Side-chain changes in an antibody Fv designed against an Oscillibacter protein

The target was a DUF6881 domain-containing protein from Oscillibacter, possibly one domain of it.

Target sequence: MRYYMIQWQPEADDDPVRMYLELSDDGLTAYRRLEMYQNGIYAALEEPAPADLSTLTGEGERMILSASQFNEVWHQTRELPDGLMGLFF

Starting Fv, numbered sequentially along each chain: VH: EVQLVESGGGLVQPGGSLRLSCAASEFDILLDSESWVRQAPGKGLEWVSVIWFEWLTYYADSVKGRFTISRDNSKNTLYLQMNSLRAEDTGVYYCARERFGALVYWGQGTLVTVSS VL: DIQMTQSPSSLSASVGDRVTITCQASQDIKYFLNWYQQKPGKAPKLLIFDSSKLHTGVPSRFSASGSGTDFTFTISSLQPEDIATYYCHQRNKYPRTFGQGTRLEIK

Modelled complex:
Amino acid sequence: MRYYMIQWQPEADDDPVRMYLELSDDGLTAYRRLEMYQNGIYAALEEPAPADLSTLTGEGERMILSASQFNEVWHQTRELPDGLMGLFF
Amino acid sequence: EVQLVESGGGLVQPGGSLRLSCAASEFDILLDSESWVRQAPGKGLEWVSVIWFEWLTYYADSVKGRFTISRDNSKNTLYLQMNSLRAEDTGVYYCARERFGALVYWGQGTLVTVSS
Amino acid sequence: DIQMTQSPSSLSASVGDRVTITCQASQDIKYFLNWYQQKPGKAPKLLIFDSSKLHTGVPSRFSASGSGTDFTFTISSLQPEDIATYYCHQRNKYPRTFGQGTRLEIK
């Protein structure tokens, strides 16, 4: 698995400002994806999907994460499901 | 225990510059952002700026183009470079740590006085 | 920018009274509103996040509700230690904005 944080200066107010990404080693499948918005909402996606790291990054900047770094973010954002997990958008 | 300690406040003339620092005991670059919030004497709170990681920044309109927020992750230190200072910039400047949209941890504040 | 308007600007009440403060946003902020308490000479302190959720260690006499543009903060039975200025704060968009504050005094 490969893990990234991608961060953008958004063009629209409802665009994500940050994404945390879990990819397969070949980079062709995204397993977990977590998008953060300027209102502090995290929207999670767990369905495996075709992926392209270049397309997902776009004009953003990437930081490589360890598995433990990604999992810590994932678990902390899920421990606050009512207001902070993006369950309500 | 998160500890935030501001420094660098003082007296400065209009048009002058000042650099504030905020030393932190810990910082989670993946979940935390750091903000400056100010309060003029006898007035309410005014949000000033935030930084996410090293470069994603937002500013209040009243300070855009004059103030620059920055962070040195190797030193766990937040900065606010204040240029072209005006009398209305007078106040106590707090650093605060935001997580999940809430300013949970606050420093004690440092006083900035801009006086002709 | 999103304007936050608090009412009243100041309030005087007796120990044991129910106190209500309102906050109105100039546009829809959903539930993305926090309440802060500031005692004289001290930094602000988070009381309530996401419109209605008590922060850890906050006494149960504090409560709040609302969504959209209209928000209410309540102290069910005022205590002497509740003398402070109270602020609402929207986090729906940057720039973040505070209400002008409500100064609460004991009669």

All structures and outcomes here are model predictions, not experimental measurements.

The first step changed heavy-chain W to Y at position 52, in CDR-H2. With it, the binder was predicted to bind more tightly and became the parent, the best design so far. Tyrosine kept tryptophan's backbone hydrogen bond to target Q7 and its packing against M36. Heavy-chain W55 reached target G60, and heavy-chain T57 gained a backbone hydrogen bond to target Q9, so the smaller ring may have helped the loop settle.

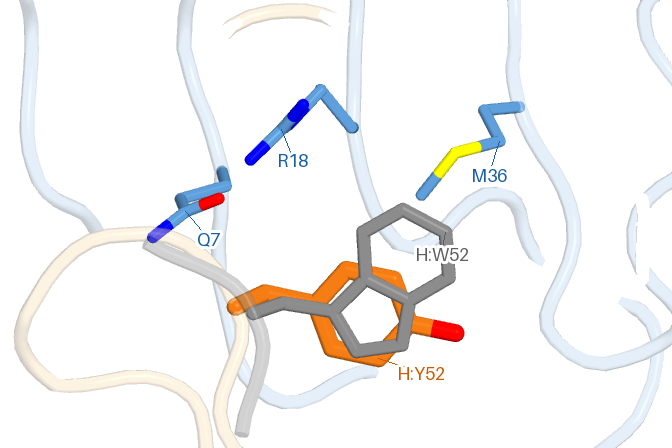
Heavy-chain W to Y at position 52 near target Q7, R18 and M36, with the old side chain gray, the new one orange and target residues blue. Each close-up shows one of several predicted models, with close polar atoms joined by dashes; the text follows the consensus of the predictions, so the two can differ.

With heavy-chain Y to F at position 58 introduced, predicted affinity rose, and the change was kept. Tyrosine had only grazed target Q9, P10 and V17, whereas phenylalanine packed against P10. Losing the hydroxyl probably let the ring sit better on the nonpolar proline, although heavy-chain W55 lost target G60.

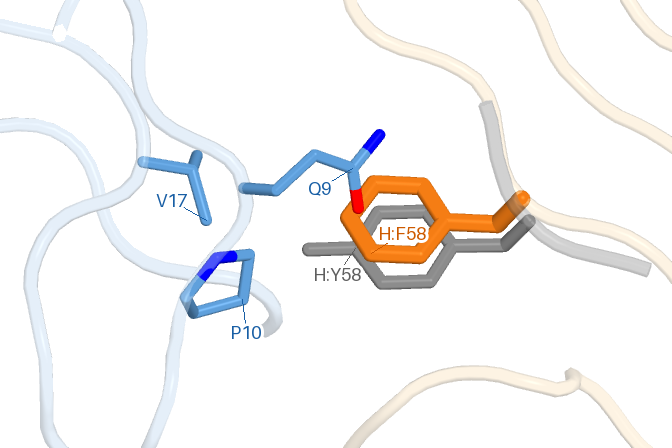
Heavy-chain Y to F at position 58 near target Q9, P10 and V17.

A variant with heavy-chain L to F at position 31, in CDR-H1, was built next. It was predicted to bind more weakly than the parent and was dropped. Phenylalanine added target E72 to leucine's contacts with V73 and Q76. However, heavy-chain D28 moved near the like-charged E72 and heavy-chain L30 lost target M5, suggesting that the bulk displaced the loop.

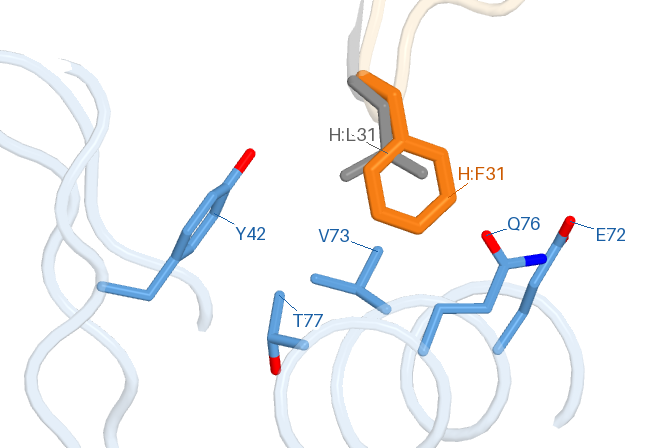
Heavy-chain L to F at position 31 near target E72, V73 and Q76.

Relative to the parent, heavy-chain W to H at position 55 strengthened the modelled association and was carried forward. Both rings lay against target E61, but histidine added a backbone hydrogen bond, and heavy-chain F53 also reached E61. A compact polar ring seemed to suit this acidic spot.

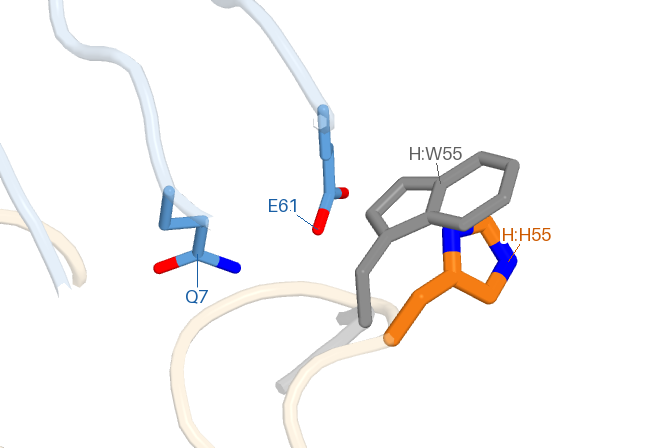
Heavy-chain W to H at position 55 near target Q7 and E61.

After heavy-chain R to K at position 99, in CDR-H3, computed affinity was about level with the parent, which stayed. Neither side chain held a steady target contact. Elsewhere, heavy-chain L30 gained target M63 while heavy-chain I29 lost its backbone hydrogen bond to target R18.

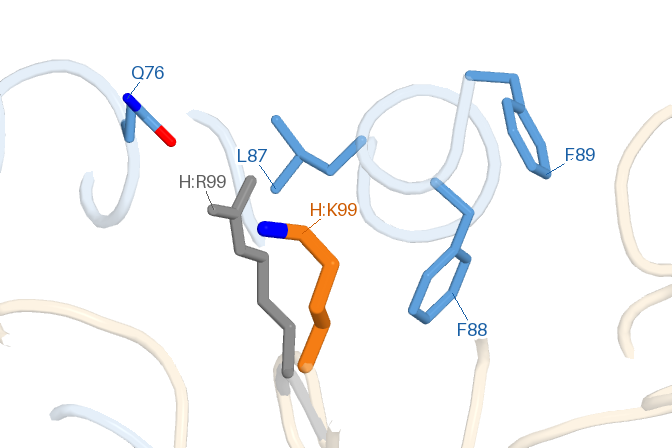
Heavy-chain R to K at position 99 near target Q76, F88 and F89.

The next step combined heavy-chain Y to W at position 52, H to W at 55 and L to N at 56 with light-chain K to S at 93. It was a large loss for predicted binding and was discarded. The tryptophans undid earlier changes, giving up backbone hydrogen bonds to target Q7 and E61 while adding one to Q9. Asparagine bonded to the backbone of target W8 but lost leucine's packing on Q9, and serine gave up the salt bridge to target D13. No single change could be blamed.

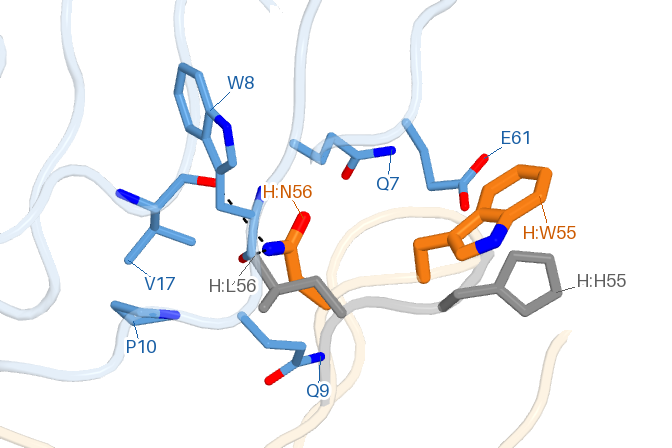
Heavy-chain L to N at position 56 and H to W at 55 near target Q7, W8, Q9, V17 and E61.

With heavy-chain F to N at position 53, the binder was predicted to bind about as tightly, and the parent was retained. Packing against target M5, E61 and M63 gave way to a hydrogen bond with E61, apparently an even trade.

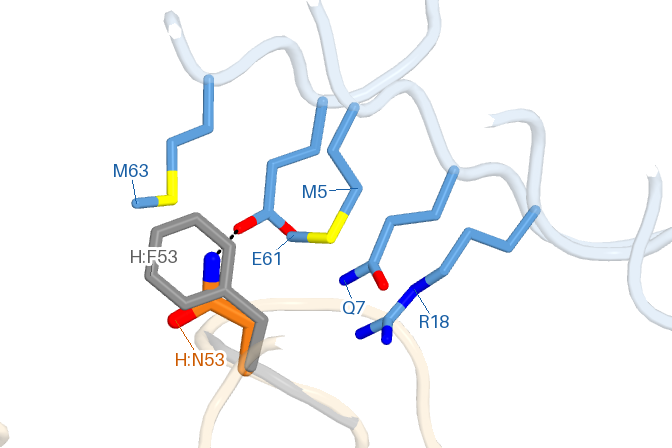
Heavy-chain F to N at position 53 near target M5, E61 and M63.

With heavy-chain F to N at position 53, E to G at 54 and A to L at 102 introduced alongside light-chain R to K at 91, predicted affinity rose, giving a new parent. Asparagine replaced the ring's packing with a backbone hydrogen bond to target Q7, while heavy-chain Y52 lost its own. Glycine removed a negative charge beside target E61, leucine made no steady target contact, and lysine kept arginine's hydrogen bond to the backbone of target N39. Heavy-chain R99 also gained a hydrogen bond to target Q76. Relief of charge repulsion was a plausible contributor, but only the asparagine had been tried alone.

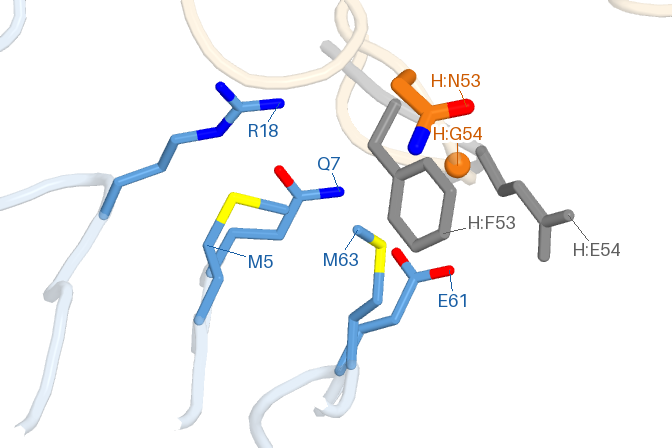
Heavy-chain F to N at position 53 and E to G at 54 near target M5, Q7, E61 and M63.

A variant with light-chain F to Y at position 32, in CDR-L1, was predicted to bind neither appreciably more strongly nor more weakly, and was set aside. Both rings packed against target N39 and I41, and the hydroxyl found no partner on the target.

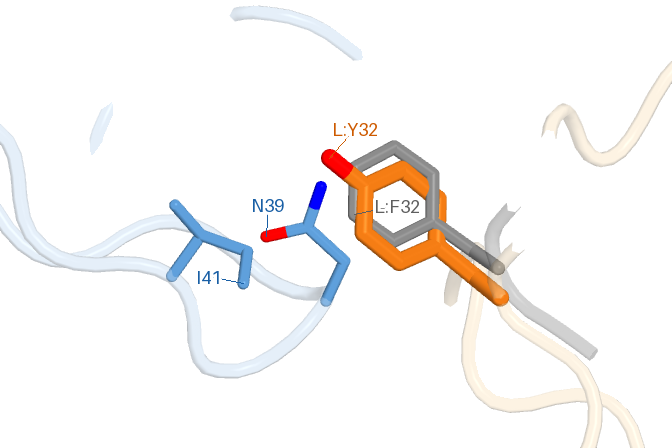
Light-chain F to Y at position 32 near target N39 and I41.

Relative to the parent, heavy-chain R to W at position 99 weakened the modelled association and was not kept. Tryptophan lay against target L80 but lost the hydrogen bond to Q76. Since lysine had been tolerated before that bond formed, the site may prefer a flexible, positive side chain.

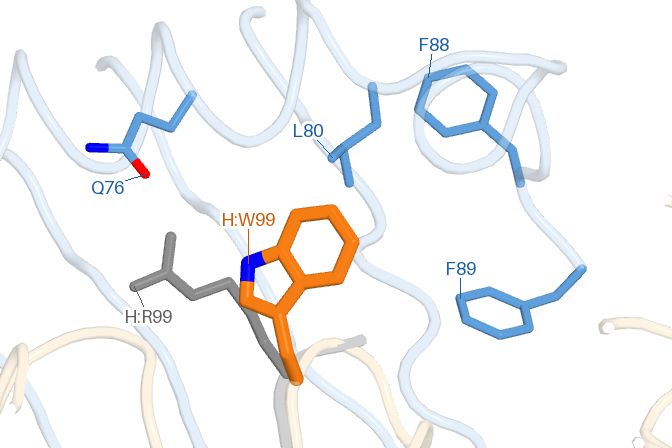
Heavy-chain R to W at position 99 near target Q76 and L80.

After heavy-chain L to D at position 56, computed affinity fell far below that of the parent, which stayed. Leucine had packed against target Q7 and Q9. Aspartate touched Q7 and W8 instead, and heavy-chain H55 lost its backbone hydrogen bond to target E61. Partly burying a charge was probably costly, and the earlier combination containing asparagine was also consistent with a preference for a nonpolar residue here.

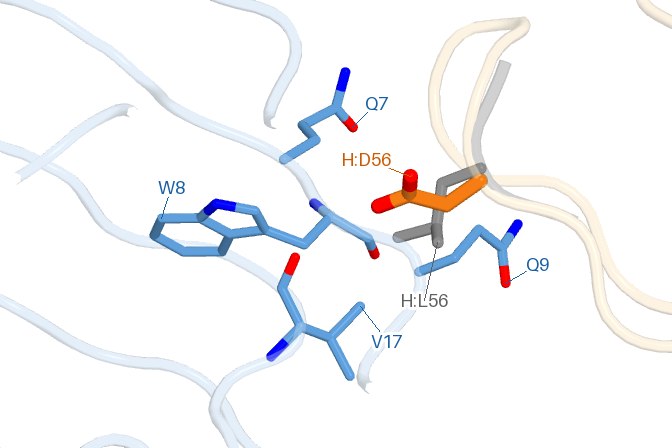
Heavy-chain L to D at position 56 near target Q7, W8 and Q9.

Light-chain Y to L at position 31 was roughly neutral for predicted binding and was not adopted. Tyrosine had only brushed target I41, and leucine made no steady contact. Heavy-chain R99 lost its bond to target Q76, so that bond alone seemed not to be decisive.

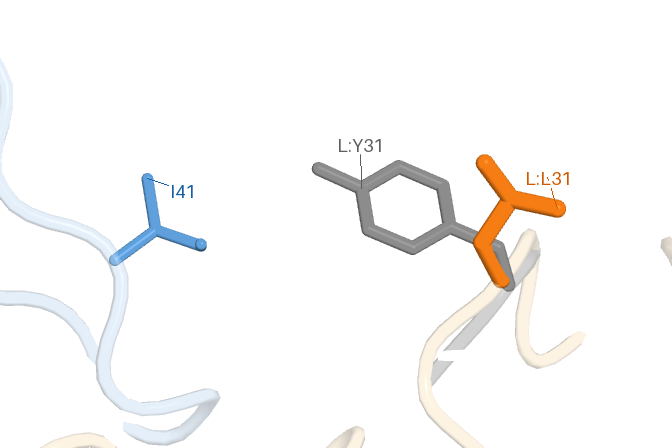
Light-chain Y to L at position 31 near target I41.

With heavy-chain D to N at position 28, G to E at 54 and H to G at 55, plus light-chain R to W at 96, the binder was predicted to bind less tightly, and the set was dropped. Asparagine removed a like charge near target E72, and glutamate took over a backbone hydrogen bond to target Q7 from heavy-chain N53. Glycine lost histidine's packing and hydrogen bonds with target E61, while tryptophan lost arginine's bond to the backbone of target Q38. These losses may have outweighed the charge relief, though none was isolated.

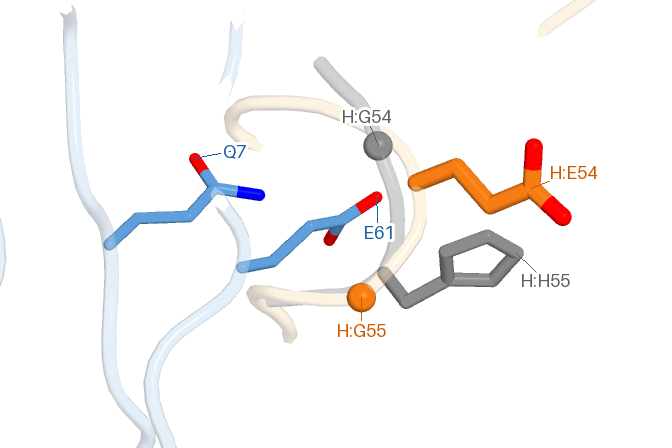
Heavy-chain H to G at position 55 and G to E at 54 near target Q7 and E61.

With light-chain K to S at position 91 introduced, in CDR-L3, predicted affinity fell, and the parent stood. Serine seemed too short to reach the backbone of target N39, as both lysine and arginine had. New contacts elsewhere, including a salt bridge from light-chain K53 to target D82, did not make up the difference.

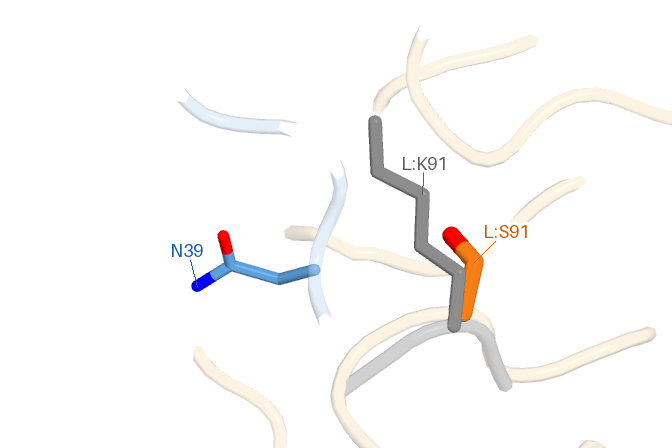
Light-chain K to S at position 91 near target N39.

A variant with heavy-chain F to W at position 100 was predicted to bind about as well as the parent and was not taken up. Tryptophan kept the packing against target Y42 and L80 and added L84, and the contacts did not explain why this brought no gain.

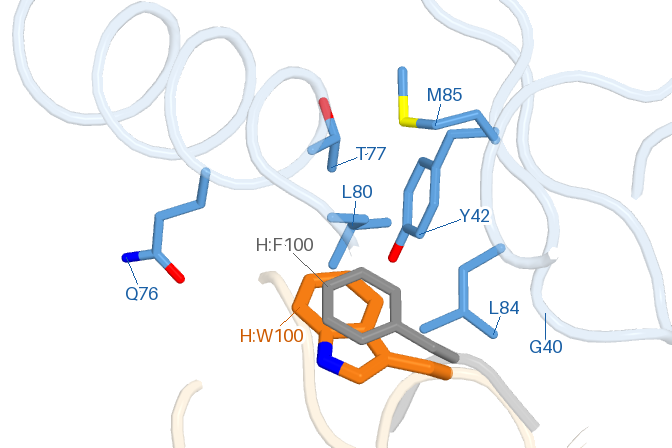
Heavy-chain F to W at position 100 near target Y42, L80 and L84.

The best design came from the eighth step and was predicted to bind far better than the start. It carried heavy-chain Y52, N53, G54, H55, F58 and L102, and light-chain K91.

Final sequence: VH: EVQLVESGGGLVQPGGSLRLSCAASEFDILLDSESWVRQAPGKGLEWVSVIYNGHLTFYADSVKGRFTISRDNSKNTLYLQMNSLRAEDTGVYYCARERFGLLVYWGQGTLVTVSS VL: DIQMTQSPSSLSASVGDRVTITCQASQDIKYFLNWYQQKPGKAPKLLIFDSSKLHTGVPSRFSASGSGTDFTFTISSLQPEDIATYYCHQKNKYPRTFGQGTRLEIK

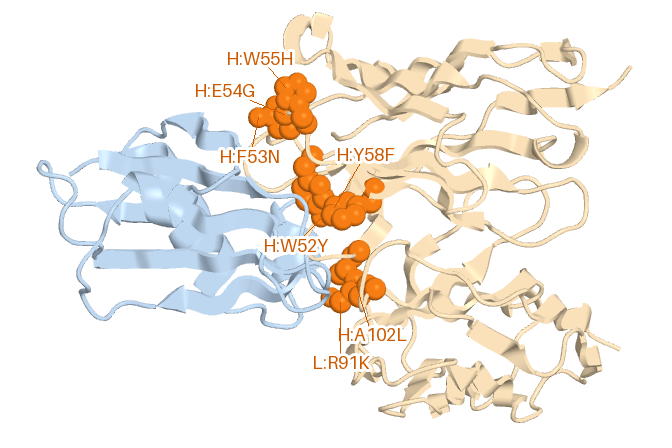
The final complex, with the target pale blue, the binder pale orange and side chains that differ from the start as orange spheres.

Overall, the predictions favored heavy-chain Y52 against target R18 and M36, H55 hydrogen-bonding to E61, nonpolar L56 on Q7 and Q9, and F58 on P10. Heavy-chain I29 and L30, never varied, anchored CDR-H1 through backbone bonds to target R18 and Y20. Against target V73 and Q76, heavy-chain position 31 suited leucine, while either aromatic tried at heavy-chain 100 served against target Y42 and L80. On the light chain, the predictions favored a long, basic residue at 91 to reach the backbone of target N39. Light-chain K93 and R96 engaged target D13 and Q38, though they were changed only in combinations. The changes to avoid were bulky rings at heavy-chain 31, 52, 55 and 99, aspartate at heavy-chain 56, a short side chain at light-chain 91 and, less certainly, an acid beside target E61.